User: The target is a rhodanese-related sulfurtransferase, and the binder is a nanobody. Where do they meet?

Target: MDGEIGHEELEAILENGTDARVVDIRSPGAYERGHIPGSENVPLQQLVDDIEQFAGAERVVTVCPHGKSSVQAARLIASYEEFSGRAESFGPGLSAWDGPIESGRGEAETAGEGAGAPADEGPDAPF

Starting nanobody: QVQLVESGGGLVQAGGSLRLSCAASGSISDDDINGWYRQAPGKQRELVATIGFEGTTYYADSVKGRFTISRDNAKNTVYLQMNSLKPEDTAVYYCRHIAFIGRDVYDYWGQGTQVTVSS

The predicted pose of the binder on its target:
Amino acid sequence: MDGEIGHEELEAILENGTDARVVDIRSPGAYERGHIPGSENVPLQQLVDDIEQFAGAERVVTVCPHGKSSVQAARLIASYEEFSGRAESFGPGLSAWDGPIESGRGEAETAGEGAGAPADEGPDAPF
Amino acid sequence: QVQLVESGGGLVQAGGSLRLSCAASGSISDDDINGWYRQAPGKQRELVATIGFEGTTYYADSVKGRFTISRDNAKNTVYLQMNSLKPEDTAVYYCRHIAFIGRDVYDYWGQGTQVTVSS
């Protein structure tokens, strides 16, 4: 993989990155309860089995709750023979993310205390 | 280079339990991704469970609450504890090991072990 990135670089990608994919590797349930706006859900088990979806992608940033499993995902993408882009992991993880959170499949919610959906139930369970 | 050998399969009555083992000839680390897949006759191979970085797990919906994946790095072995077995769990079970070595990634499969659940 091409390394880990922090908050500042991920925020810049979300604001300006037309060719970057922000890939949330959590379960669909965890993703629906709250995720980074603009991210797509590719659960790790699906990513392992469907790695060819990243063929021709220019930049991928993987995200998970604590920045650990997302390293494995980024390394796997970088090892894929048809992938020639940059594969990076968001090191801080969603547990440390202080930016916007969206629930469902992309609908924004009015911000409350950091999450639109109740419960950080997802961070402990899905991986 | 690494070989995976599954064991622990067999015939069991519905409601019973089995524990599958997957012994690797090489080292397994907390950085690796290990998994169990199954294939019934005439069907596509499907994911059953994975275990990844520092023991993070995933389970297919059809086995949640009944199956538990684990690994013992000291023995280079991955396990699948299967409880409350059903006839639809009948399949050949394969283990998979994705090893991260240096900058390289290697993907290994076992030869499979038969699990048959009688009603």

Advisor: The site is mostly helical, with target Gln45, Val48 and Asp49 on one stretch and Lys68, Gln72, Arg75 and Ser79 on another, plus Phe127 on the tail. All structures and binding effects here are computed, and would take experiments to confirm. The starting nanobody is our template until a design improves on it.

User: What does R96Y+G102K+D104K do to the nanobody?

Advisor: In CDR3, Arg96 forms a salt bridge with target Asp49, the Gly102 backbone hydrogen-bonds to target Arg75, and Asp104 grazes that arginine. Together the substitutions are predicted to destabilize the complex, so the template stays. No reliable pose emerges. Losing the salt bridge is a plausible cause, but the three effects cannot be separated.

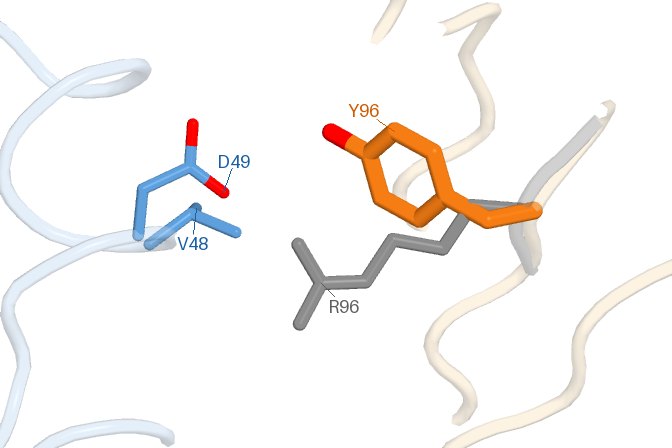
R96Y is overlaid on the template's pose, with the old side chain gray, the new one orange, and target Val48 and Asp49 blue. Only one of the repeated predictions is pictured each time, with dashes for its possible hydrogen bonds; a bond that most other predictions lack is treated as absent in the text.

User: What about D104E alone?

Advisor: Binder Asp104 only brushes target Arg75. Predicted stability is about unchanged, and the substitution is not kept. Glutamate makes equally little contact, and the binder's Asp31 loses its backbone hydrogen bond to target Gln72 at no evident cost.

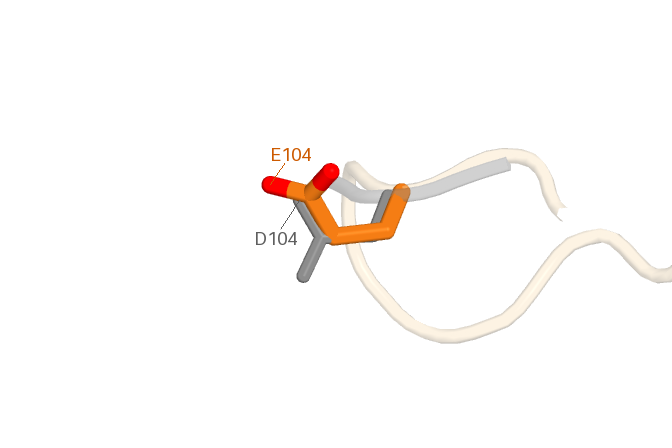
D104E is shown, with no target residue near enough to draw.

User: And T57V+Y58H+R96Y?

Advisor: In CDR2, Thr57 skims target Ala125, Pro126 and Phe127, while Tyr58 rests against target Gln45. Binder Arg96 pairs with target Asp49. This design is predicted to destabilize the complex and is dropped. Its pose is uncertain. Both designs containing R96Y fare worse, which suggests the salt bridge matters, though neither isolates it.

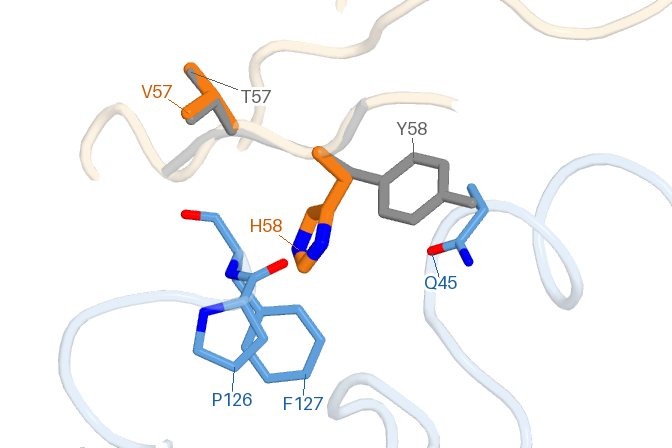
Y58H and T57V are overlaid on the template's pose beside target Gln45, Pro126 and Phe127.

User: How does D104S fare?

Advisor: Replacing Asp104, at the fringe of target Arg75, with serine is predicted to neither stabilize nor destabilize the complex. The template stands. Serine's contact is just as faint, so the negative charge seems dispensable.

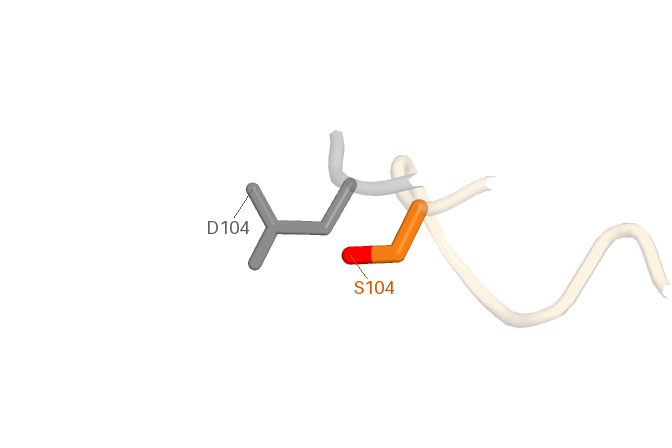
D104S appears with no target residue in drawing range.

User: What happens with D32V?

Advisor: Asp32, in CDR1, hardly reaches target Gln72. Valine is predicted to destabilize the complex, so aspartate stays. There is no dependable pose, and the original contact does not explain the loss.

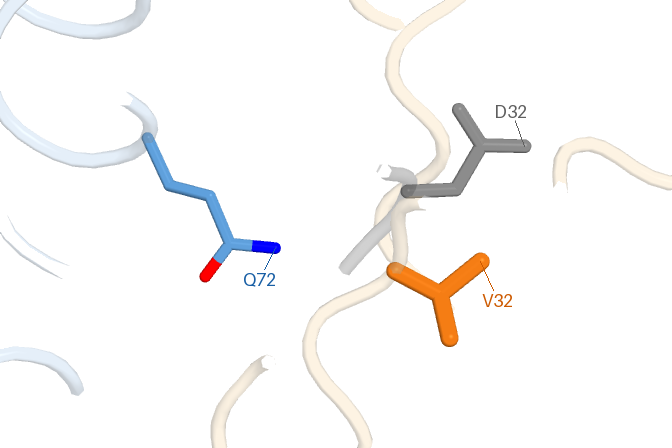
D32V is shown beside target Gln72.

User: And G52I?

Advisor: Gly52, in CDR2, has only marginal contact with target Gln72. The substitution is predicted to stabilize the complex, and this design becomes the template. Ile52 lies against target Leu44, probably burying hydrophobic surface that glycine, lacking a side chain, cannot cover.

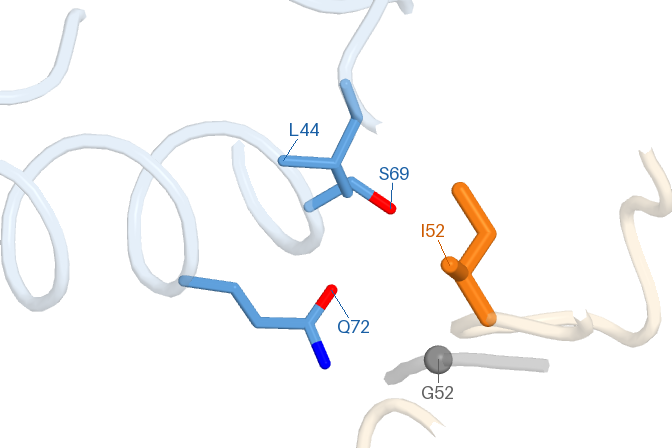
G52I is shown with target Leu44, Ser69 and Gln72.

User: What does F100W do?

Advisor: Phe100, in CDR3, sits against target Gln72, Arg75 and Leu76. Tryptophan is predicted to destabilize the complex severely and is not kept. The binder cannot be placed with confidence. The larger ring may simply not fit against this helix.

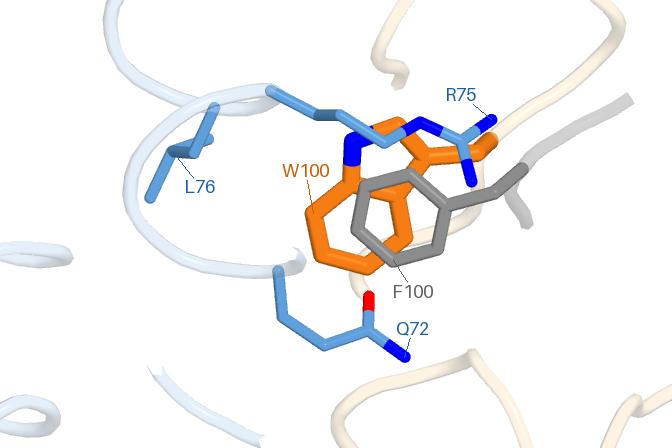
F100W is shown with target Gln72, Arg75 and Leu76.

User: How about T56Y?

Advisor: In the current template, CDR2's Thr56 has no consistent target contact. Predicted stability hardly moves, so the template is retained. Tyrosine reaches target Asp124 and Ala125 and hydrogen-bonds to the Asp124 backbone. Holding a possibly flexible tail may cost as much as those contacts return.

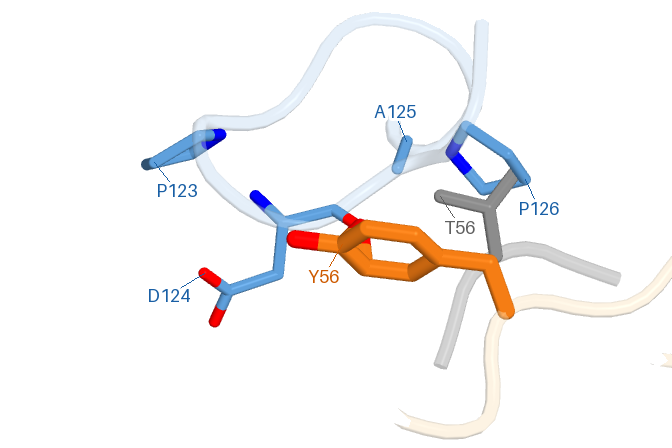
T56Y is shown with target Pro123, Asp124, Ala125 and Pro126.

User: And F53P?

Advisor: Phe53, in CDR2, leans on target Lys68. Proline is predicted to stabilize the complex greatly, and it joins Ile52 in the template. The pose shifts, bringing Pro53 against target Gln72 and binder Glu54 against target Lys68. Binder Ile33 trades target Gln72 for Val48, and binder Asp31 loses its backbone hydrogen bond to Gln72. Because proline restricts the backbone, it may hold the loop in a better-fitting shape.

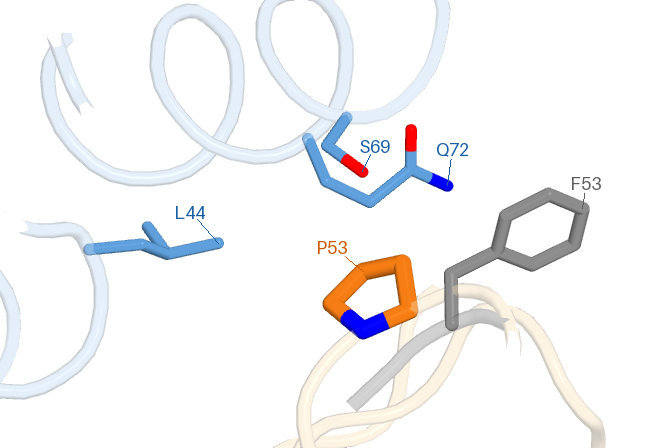
F53P is shown near target Leu44, Ser69 and Gln72, with the old binder laid onto the new pose.

User: What about Y58R?

Advisor: Binder Tyr58 contacts target Gln45 and Phe127 and hydrogen-bonds to the Phe127 backbone. A large destabilization is predicted, leaving the template as it is. Arginine keeps only the Gln45 contact. A flexible, charged side chain is probably a poor partner for the Phe127 ring.

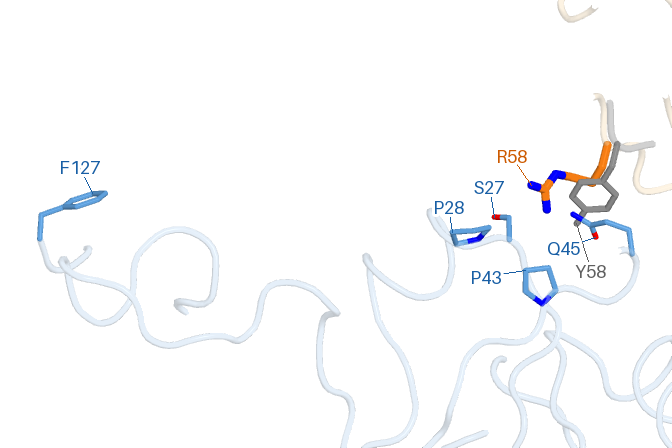
Y58R is shown with target Ser27, Pro28, Pro43, Gln45 and Phe127.

User: How does P53N compare?

Advisor: Binder Pro53 rests on target Gln72. Asparagine is predicted to destabilize the complex sharply, so proline stays. In a shifted pose, Asn53 touches target Lys68 and hydrogen-bonds to Ser69 and Gln72, and binder Asp31 regains its bond. However, binder Ile33 leaves target Val48, and binder Thr50 leaves target Gln45. The added hydrogen bonds apparently cannot replace that packing and proline's rigidity.

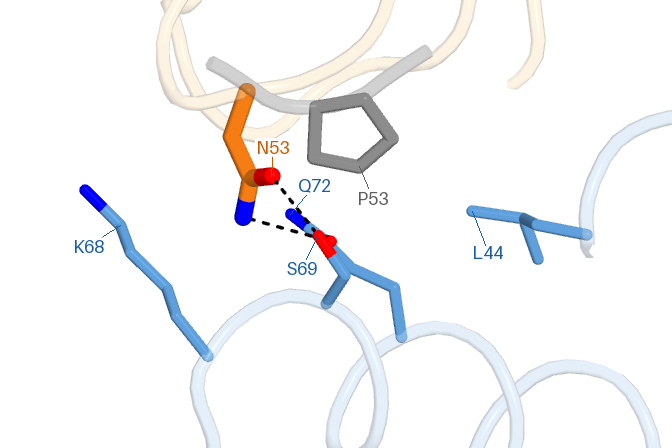
P53N is shown with target Leu44, Lys68, Ser69 and Gln72.

User: And I52T?

Advisor: Binder Ile52 now touches both Leu44 and Phe127 of the target. This design is predicted to destabilize the complex strongly and is set aside. Threonine keeps Leu44 but loses Phe127. Binder Asp31 recovers its bond to target Gln72, while binder Glu54 meets target Ser69 and hydrogen-bonds to the Lys68 backbone. With isoleucine ahead of both glycine and threonine, this position seems to need nonpolar bulk.

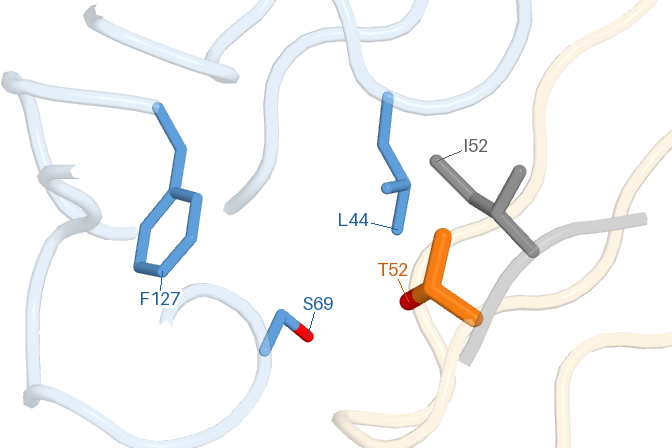
I52T is shown with target Leu44, Ser69 and Phe127.

User: What does I101V change?

Advisor: Ile101, in CDR3, scarcely meets target Arg75. The complex is predicted to be about as stable as before, and the template is unchanged. Valine is similarly peripheral, so the missing methyl group probably contributes little.

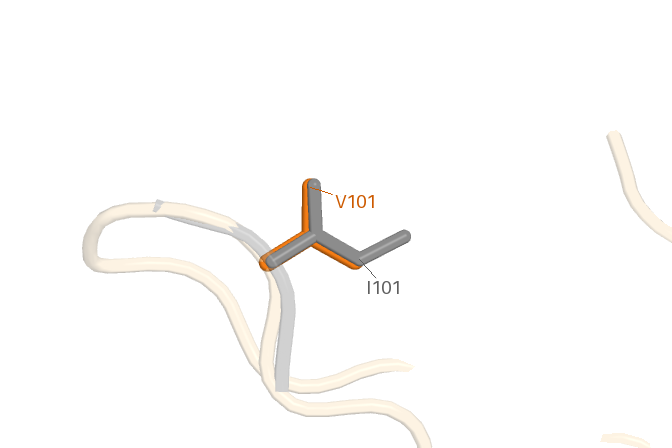
I101V is shown, with no target residue close enough to include.

User: What about F100Q?

Advisor: Binder Phe100 lies along target Gln72 and Arg75 in this template. Glutamine is predicted to destabilize the complex greatly, so phenylalanine remains. No trustworthy pose is available. Taken with tryptophan, this suggests the helix prefers a nonpolar ring of phenylalanine's size.

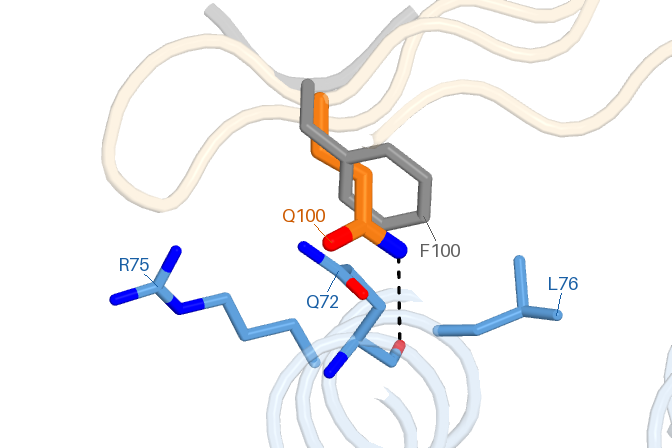
F100Q is shown with target Gln72, Arg75 and Leu76.

User: And T50Y+T56Y+Y58I?

Advisor: All are in CDR2. Thr50 contacts target Gln45, Thr56 brushes target Pro126 and Phe127, and Tyr58 touches Gln45 and Phe127, hydrogen-bonding to the latter's backbone. The combination is predicted to stabilize the complex and becomes the template.

The pose shifts. Tyr50 covers target Gln45 and Val48, Tyr56 settles against Pro126 and Phe127, and Ile58 keeps both packing partners without the hydrogen bond. Binder Glu54 touches and hydrogen-bonds to target His66, and binder Asp31 bonds to target Gln72 again, while binder Ile33 and Pro53 leave Val48 and Gln72, respectively. Broader packing may explain the gain, but no single substitution can take the credit, and T56Y alone is neutral on an earlier template.

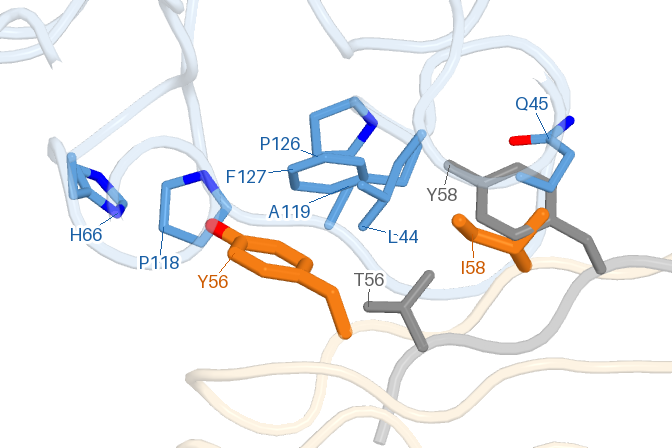
Y58I and T56Y are shown with target residues including Leu44, Gln45, His66, Pro126 and Phe127.

User: Which design is best overall?

Advisor: The one carrying T50Y+G52I+F53P+T56Y+Y58I. It is predicted to stabilize the complex greatly relative to the start, with a confidently modelled interface.

Final nanobody: QVQLVESGGGLVQAGGSLRLSCAASGSISDDDINGWYRQAPGKQRELVAYIIPEGYTIYADSVKGRFTISRDNAKNTVYLQMNSLKPEDTAVYYCRHIAFIGRDVYDYWGQGTQVTVSS

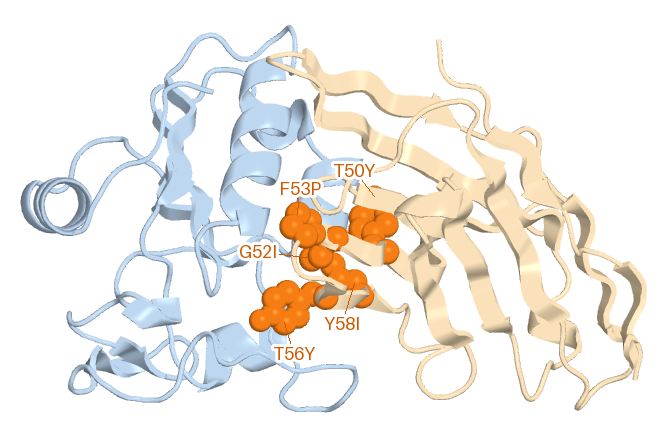
The whole final complex shows the target in pale blue and the binder in pale orange, with side chains that differ from the start as orange spheres.

User: What does this target want from a binder?

Advisor: The predictions favor a CDR2 that fits closely against the target's Leu44 region and tail. That means a bulky aliphatic Ile52 against target Leu44 and Phe127, and a rigid Pro53, which ends up beside target Lys68 and Ser69. They also favor, as a set, aromatic Tyr50 over target Gln45 and Val48, aromatic Tyr56 on the tail, and nonpolar Ile58 against Gln45 and Phe127.

In CDR3, they favor keeping Phe100 against target Gln72, Arg75 and Leu76, and probably the positive Arg96 opposite target Asp49, which also hydrogen-bonds to framework Tyr37. Binder positions 101 and 104 tolerate the single substitutions tried, without benefit.

They argue against tryptophan or glutamine at binder position 100, arginine at 58 and valine at 32. They also disfavor threonine at 52 and asparagine at 53, even though both designs add hydrogen bonds to the target.